# Editing a nanobody against a Malvaceae B3 domain protein

The starting design is a 115-residue nanobody that sits with its three binding loops, CDR1, CDR2 and CDR3, against strands and loops of a TF-B3 domain-containing protein from Malvaceae.

Target sequence: MENSGARNKKIKAEHDDINDPWCIKKKLCQSDISGGLSRLLLGSDCVESHILPFWNDDQIAKIKEGLPVTVLDCNTMTEHEMVFKKWNNGANVLMKNWVNDFVKRRELKLGDEIGLFWDNHCSIFKFAVLDQAAS

Starting nanobody: QVQLQESGGGLVQAGGSLRLSCAVSGIDFSKSLLYWYRQAPGKQRELVAIITLSNKTRYADSAKGRFTISRDNTKNTVYLQMDNLKPEDTAVYYCNAFNLLRQYWGQGTQVTVSS

Predicted structure:
Amino acid sequence: MENSGARNKKIKAEHDDINDPWCIKKKLCQSDISGGLSRLLLGSDCVESHILPFWNDDQIAKIKEGLPVTVLDCNTMTEHEMVFKKWNNGANVLMKNWVNDFVKRRELKLGDEIGLFWDNHCSIFKFAVLDQAAS
Amino acid sequence: QVQLQESGGGLVQAGGSLRLSCAVSGIDFSKSLLYWYRQAPGKQRELVAIITLSNKTRYADSAKGRFTISRDNTKNTVYLQMDNLKPEDTAVYYCNAFNLLRQYWGQGTQVTVSS
Repeated sequence: MENSGARNKKIKAEHDDINDPWCIKKKLCQSDISGGLSRLLLGSDCVESHILPFWNDDQIAKIKEGLPVTVLDCNTMTEHEMVFKKWNNGANVLMKNWVNDFVKRRELKLGDEIGLFWDNHCSIFKFAVLDQAAS
Repeated sequence: QVQLQESGGGLVQAGGSLRLSCAVSGIDFSKSLLYWYRQAPGKQRELVAIITLSNKTRYADSAKGRFTISRDNTKNTVYLQMDNLKPEDTAVYYCNAFNLLRQYWGQGTQVTVSS
């Protein structure tokens, strides 16, 4: 493949659409929408394969008590402070402010598909609504 | 449309300083992640520095302590202050912005550090 970006003399910026980076794609279930739990449940395979390998020992040590994380909503470009936690039953969750900052703010509903991944360059999670459930 | 225009490159002696600027239009600059990358001849493009929407910064090991990324949301401009330049810093420097699931690239500006 040729060296592409160096040859462009136009004032218009070149862009690349994001490849499908979403290691976590999830259709929201009722427990993700319920205000009482206020958490997004994350699949263990994706967490172990695509998140934990980027975290240092101090970060890993904190996931049982709750690791503070920033989540960027890429549809709105807003930052939200949350907590990544591994519960005693082994479940991996994003919690704290999930209902207020996402479910209520984005009007998320049962069956909506969301995407999430850890961007190690920025040290943040990136979130998007990938598909809205039909009404 | 989206435009990223780098400036401030040039020839400088080792130990010198340069300040790169990247003027951005066509996207909401204050809601963008901003990056500097560089590419030396025969090498792959590498990340140099990042500044987030909340002004948190990260640097490649080669840049720590010598380079400073900053942003001015009133001028829609991101900067790279490069101090104590070394010949190995010679490269084309590229501005990059992430906004609404897209990354945008500037055309690059040449930095050449002579001994």

Residues are numbered sequentially along each chain, without an antibody scheme. CDR2 lies against the target's Met77, Glu79 and Asn120 to Ser123. CDR3 covers the target's Trp22, Cys74 and Met77 and, with nearby framework, runs alongside its N-terminal stretch.

Every structure and binding change here is a computer model's prediction, and none is measured. Each variant is made from, and compared with, the working design, meaning the best so far. Edits are always in the nanobody.

## L33R+L53H+Y104H

Q: Leu33 in CDR1 grazes the target's Leu72, Cys122, Ile124 and Lys126. Leu53 in CDR2 rests on target Met77, and Tyr104 in CDR3 on target His15. How do more polar replacements fare?

A: The variant ranks far worse, and the model cannot place it reliably. Arginine and histidine may be costly to bury against largely nonpolar partners, though no single edit can be blamed.

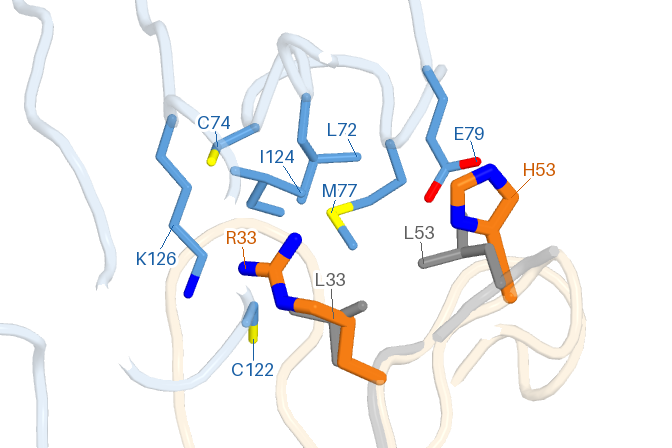
L33R and L53H near target Leu72, Met77 and Ile124, with old side chains gray, new ones orange and target residues blue, as in every close-up. Throughout, dashed lines are the polar contacts of just the one model drawn; only those that persist from model to model count as bonds in the text.

## S54T+L101R+R102K

Q: Ser54 in CDR2 hydrogen-bonds to target Glu79. In CDR3, Leu101 packs against target Trp22 and Cys74 and makes a backbone bond with Ile18, while Arg102 contacts target His15 and forms a salt bridge with Asp17. What follows from changing all three?

A: Binding is predicted to weaken sharply, with no dependable pose. S54T and R102K preserve their chemistry, so the charge that L101R brings to a hydrophobic spot is the likeliest culprit.

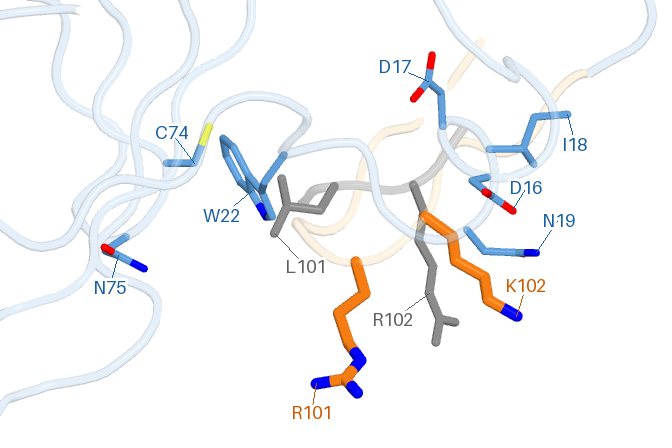
L101R and R102K beside target Asp17, Ile18, Trp22 and Cys74.

## L101H

Q: Can histidine alone replace Leu101 against the target's Trp22 and Cys74?

A: The variant comes out far behind in the prediction, its position on the target uncertain. This edit is enough by itself, probably because a flat, polar ring fits the site poorly compared with leucine's branched hydrocarbon.

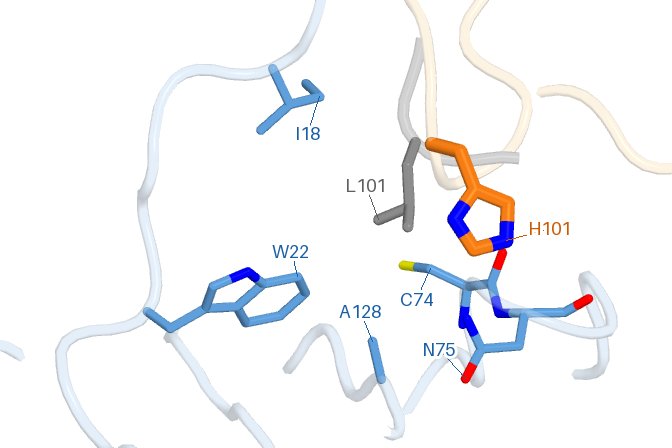
L101H near target Ile18, Trp22 and Cys74.

## K31F+K56Q+R102H

Q: Lys31 in CDR1 leans on target Met77, Lys56 in CDR2 brushes target Thr70, and Arg102 pairs with target Asp17. What happens when all three lose their positive charge?

A: The variant ranks much worse and yields no trustworthy complex. The target carries several acidic residues here, so lost charge attraction may matter, but the edits cannot be separated.

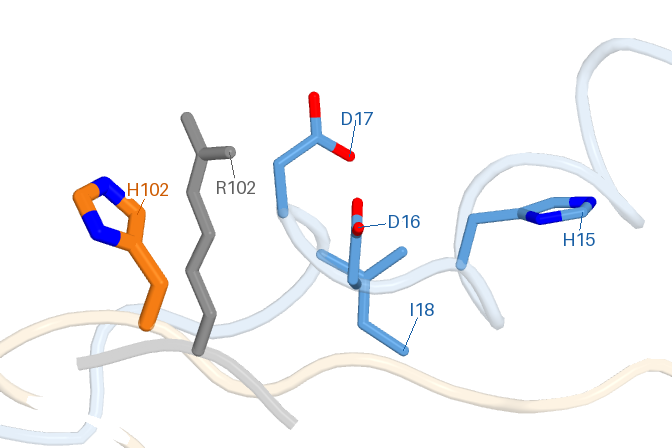
R102H beside target His15, Asp16 and Asp17.

## K31Y+L100F+Q103E

Q: Lys31 and CDR3's Leu100 both touch target Met77, and Gln103 bonds backbone to backbone with target Asp16. What do two rings and an acid do?

A: Predicted binding is about unchanged, so the starting sequence remains the working design. Tyr31 keeps the Met77 contact, and Phe100 extends to target Asn75 and Thr76. Glu103 retains the backbone bond but brings a negative charge close to Asp16. In the framework, Tyr37 gains a hydrogen bond to target His121 while Gln107 loses one to target Lys10. Gains and costs may cancel.

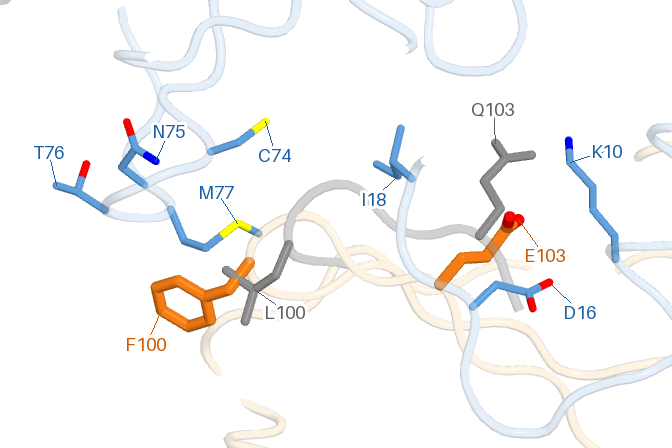
L100F and Q103E near target Asp16, Asn75, Thr76 and Met77.

## S32W+I50F+L101Y

Q: Ser32 in CDR1 skims target Met77, Ile50 in CDR2 packs against target His121 and Cys122, and Leu101 meets target Trp22 and Cys74. How do aromatics do at all three?

A: The variant is predicted to bind far more weakly, and no convincing pose emerges. The larger rings may crowd the interface or distort the loops.

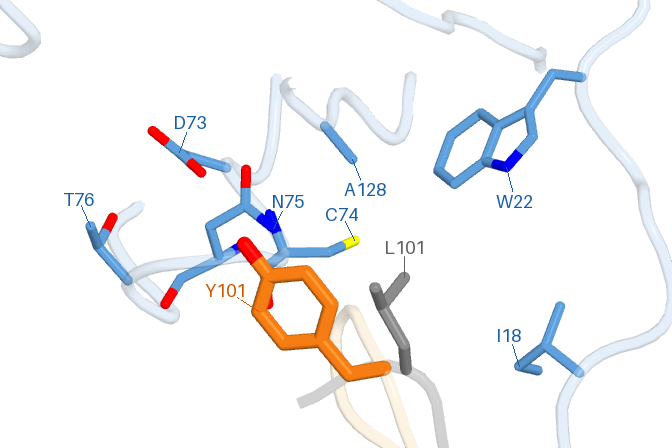
L101Y near target Ile18, Trp22 and Cys74.

## F98Y

Q: Phe98 in CDR3 packs against the target's Ile18, Cys74, Met77 and Lys126. What does adding a hydroxyl do?

A: It is predicted to strengthen binding greatly, and F98Y enters the working design. Tyr98 keeps Cys74, Met77 and Lys126 but leaves Ile18. Nanobody Arg58 gains packing on target Cys122, while Gln1, Val2 and Leu101 lose contacts with the target's N-terminal stretch. The hydroxyl may suit the polar end of Lys126, but no new hydrogen bond appears, and the contacts do not explain so large a gain.

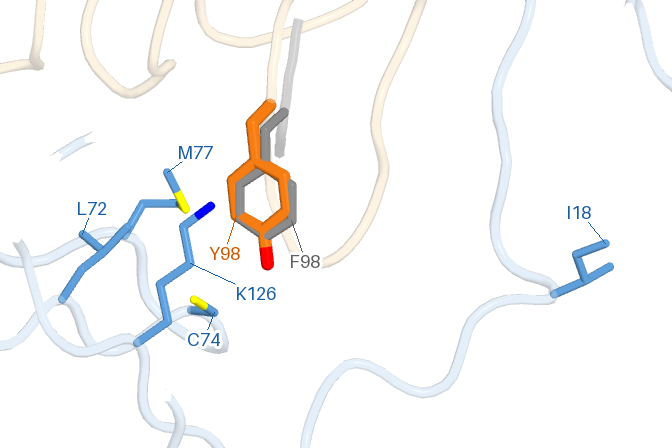
F98Y among target Ile18, Cys74, Met77 and Lys126.

## L33V+Y98F+L100F

Q: Leu33 now packs on target Leu72, Tyr98 on target Cys74, Met77 and Lys126, and Leu100 on Met77. What if the first shrinks, the second reverts and the third becomes aromatic?

A: The variant falls far behind in the prediction. Val33 only grazes target Leu72 and Cys122, Phe98 regains Ile18, and Phe100 again reaches Asn75 and Thr76. Undoing F98Y probably accounts for much of the drop, though the shorter valine may contribute.

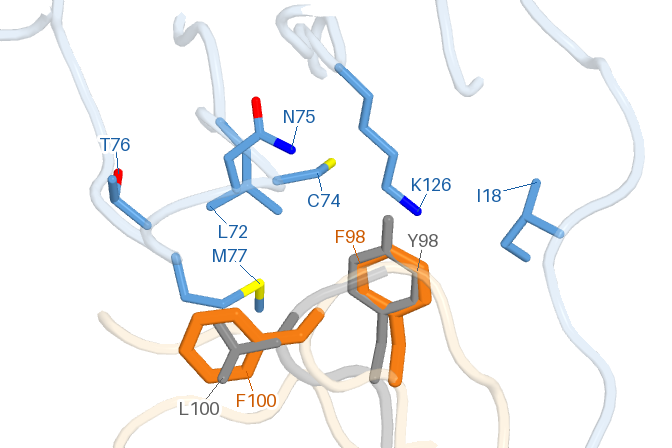
Y98F and L100F near target Ile18, Cys74, Thr76 and Met77.

## S32T+R58M+L101I

Q: Ser32 lies at the edge of target Met77. Arg58 in CDR2 hydrogen-bonds to target Ser123 and the His121 backbone and packs along Cys122. Leu101 covers target Trp22 and Cys74. How do replacements of broadly similar size fare?

A: They rank far worse, leaving the pose unresolved. Methionine cannot make arginine's hydrogen bonds, while threonine and isoleucine branch next to the backbone and may strain their loops. Any of these could be responsible.

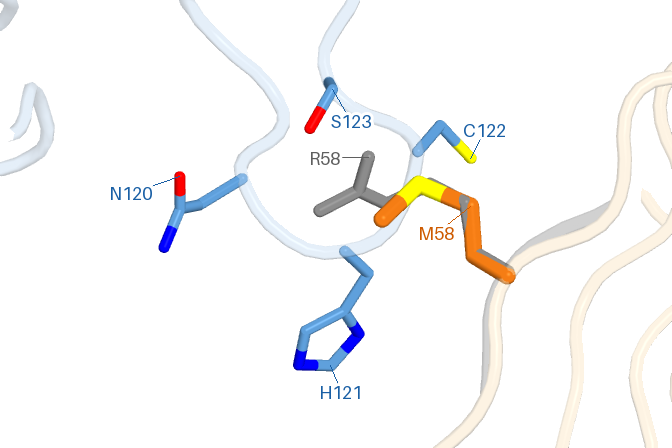
R58M beside target His121, Cys122 and Ser123.

## N99F+L101S+Y104T

Q: In CDR3, Asn99 hardly reaches target Met77, Leu101 packs on target Trp22 and Cys74, and Tyr104 rests on target His15. What if the first grows and the others shrink?

A: Predicted binding weakens substantially. Phe99 does pack against Met77, but Ser101 scarcely reaches its partners and Thr104 has no lasting target contact. The lost packing probably outweighs the gain.

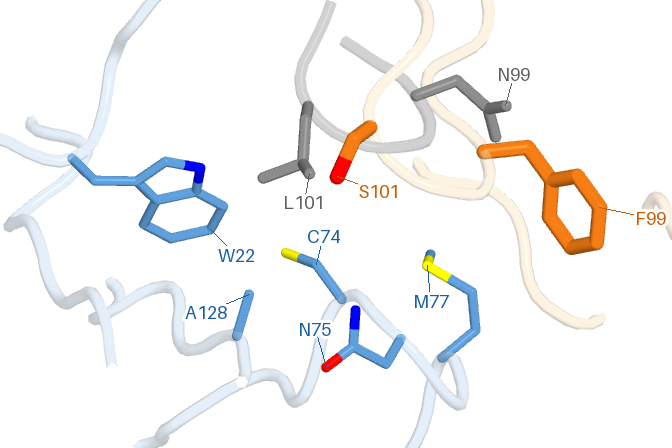
L101S and N99F near target Trp22, Cys74 and Met77.

## N99Y

Q: What does tyrosine alone do in place of Asn99, which sits just at the margin of target Met77?

A: The variant comes out ahead in the prediction, and the working design now carries F98Y+N99Y. Tyr99 packs against Met77, and neighboring Leu100 picks up target Thr76. Methionine's flexible, sulfur-containing side chain pairs well with aromatic rings, which plausibly explains the gain. It also suggests that the ring at 99 was not the trouble in the previous variant.

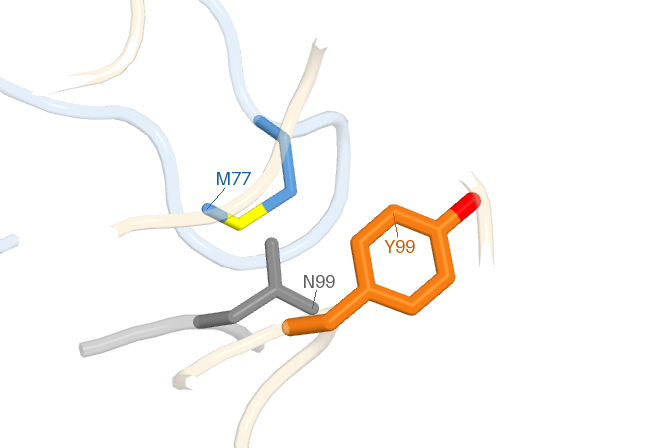
N99Y beside target Met77.

## I50R+R58S+Y98G

Q: Ile50 packs on target His121 and Cys122, Arg58 bonds to target Ser123, and Tyr98 lies against target Cys74, Met77 and Lys126. What comes of replacing them together?

A: The variant ranks far worse, with no reliable placement. Glycine removes the whole ring from a position already shown to matter, and arginine at 50 may be too long and charged for isoleucine's place. Their separate effects are unknown.

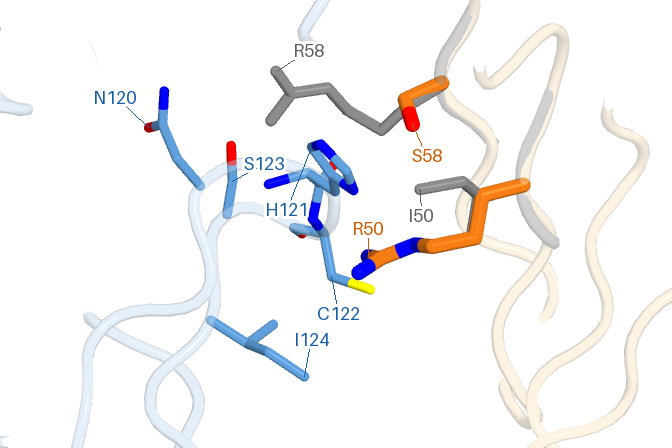
I50R and R58S near target His121, Cys122 and Ser123.

## D28T+L33Y+T52R

Q: Asp28 in CDR1 makes no consistent target contact, Leu33 packs on target Leu72, and Thr52 in CDR2 only brushes target Glu79. How does this combination fare?

A: It is predicted to bind more tightly, and all three edits join the working design. Tyr33 spans the target's Leu72, Glu79, Cys122 and Ile124 and hydrogen-bonds to Glu79, with which Arg52 forms a salt bridge. Tyr98 also gains Leu72, while Thr28 stays out of contact. A ring over nonpolar residues and new partners for an acid are both plausible gains, but neither is isolated here.

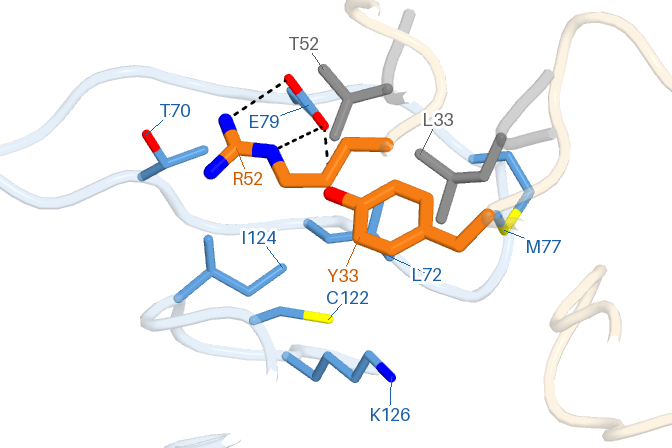
L33Y and T52R near target Leu72, Glu79, Cys122 and Ile124.

## Y33I

Q: Tyr33 touches target Leu72, Cys122 and Ile124 and bonds to Glu79. What does isoleucine do there?

A: The variant ranks about level, and Tyr33 stays. Ile33 packs only on Cys122, while Leu53 loses target Met77 and Tyr98 loses target Leu72. Tyrosine's extra contacts thus appear dispensable, perhaps because Arg52 and Ser54 still engage Glu79.

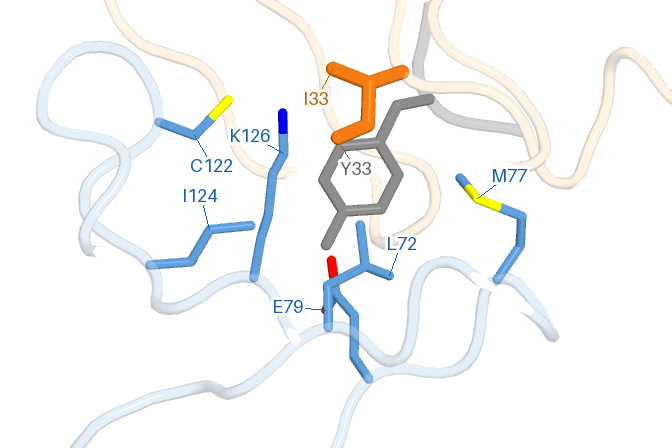
Y33I near target Leu72, Glu79, Cys122 and Ile124.

## R102H

Q: In the working design, Arg102 only grazes target His15. What is the effect of histidine here on its own?

A: The prediction hardly moves, and arginine is kept. His102 packs against and hydrogen-bonds to His15 without evident benefit. The earlier salt bridge to target Asp17 is already absent, so this result cannot settle what R102H did in the starting design.

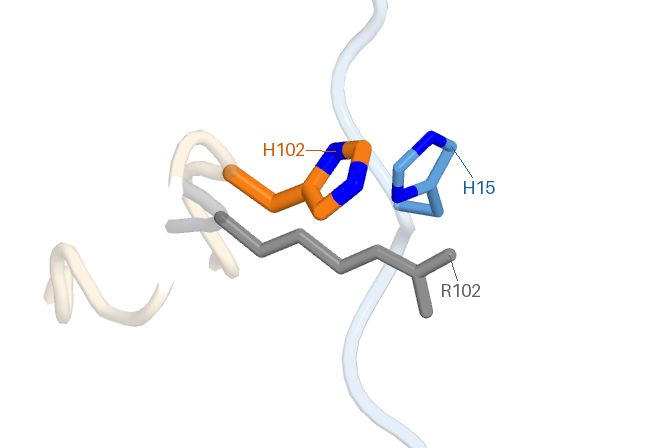
R102H beside target His15.

## R58E

Q: Arg58 hydrogen-bonds to target Ser123 and the His121 backbone and packs on Cys122 and Ser123. What does reversing its charge do?

A: Predicted binding stays about the same, and the edit is not adopted. Glu58 keeps only the Cys122 contact, and Tyr98 loses target Leu72. Arginine's hydrogen bonds seem to add little here, which shifts suspicion toward the edits that accompanied R58M and R58S.

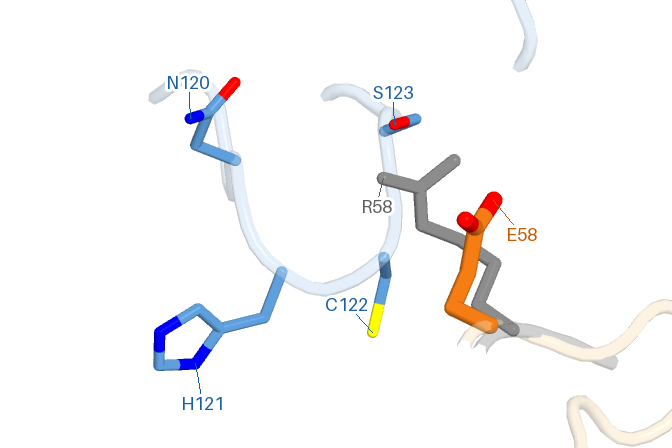
R58E beside target His121, Cys122 and Ser123.

## R52T

Q: Arg52 forms a salt bridge with target Glu79. What happens when threonine returns?

A: The variant ranks much the same, and Arg52 stays. Thr52 barely reaches Glu79, so the salt bridge appears unnecessary with Tyr33 present. Positions 33 and 52 may cover for each other, or D28T may help indirectly; these variants cannot decide between the two.

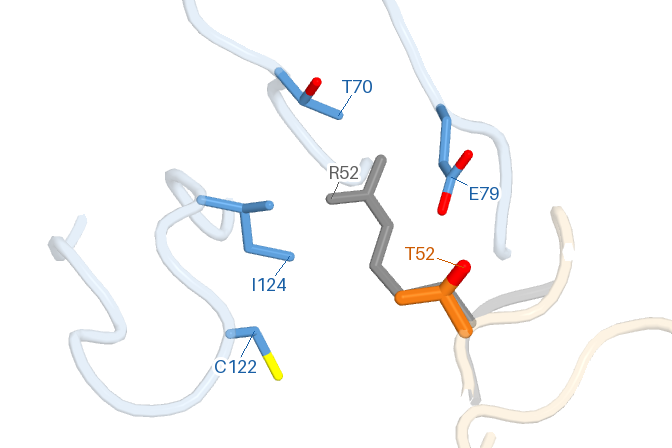
R52T near target Thr70 and Glu79.

## The resulting design and what the target favors

The best design carries D28T+L33Y+T52R+F98Y+N99Y. It ranks far better than the start, and its interface is predicted with confidence.

Final nanobody: QVQLQESGGGLVQAGGSLRLSCAVSGITFSKSYLYWYRQAPGKQRELVAIIRLSNKTRYADSAKGRFTISRDNTKNTVYLQMDNLKPEDTAVYYCNAYYLLRQYWGQGTQVTVSS

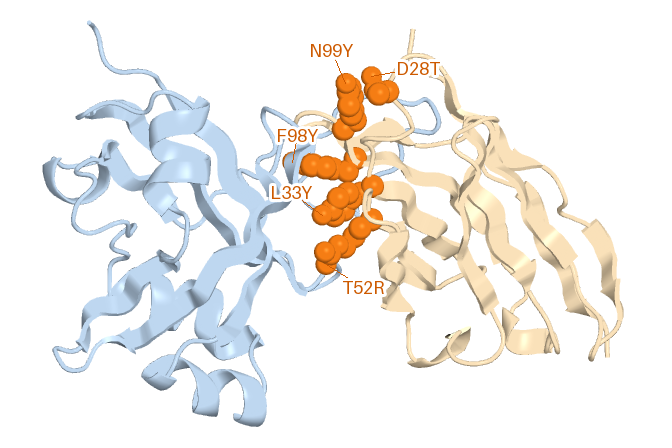
The whole final complex, with the target pale blue, the nanobody pale orange and side chains that differ from the start as orange spheres.

The predictions favor a binder whose CDR3 covers the target's nonpolar surface at Trp22, Leu72, Cys74 and Met77. The clearest preferences are tyrosine over phenylalanine at nanobody position 98, and tyrosine at 99 against Met77. They also favor keeping Leu101 against Trp22 and Cys74: every variant replacing it ranks far worse, although only histidine is tested alone.

Around the target's Glu79 and Cys122, the preferred design offers nonpolar packing from Tyr33, Ile50 and Leu53, with Tyr33, Arg52 and Ser54 as polar partners for the acid. Positions 33, 52, 58 and 102 each tolerate the single substitution tried in that design, so a modelled hydrogen bond or salt bridge need not be essential.

The predictions argue against stripping the hydroxyl or ring from 98 and against a polar or charged residue at 101. Less certainly, they discourage arginine at 33 or 50 and adding bulk at several close-fitting positions at once.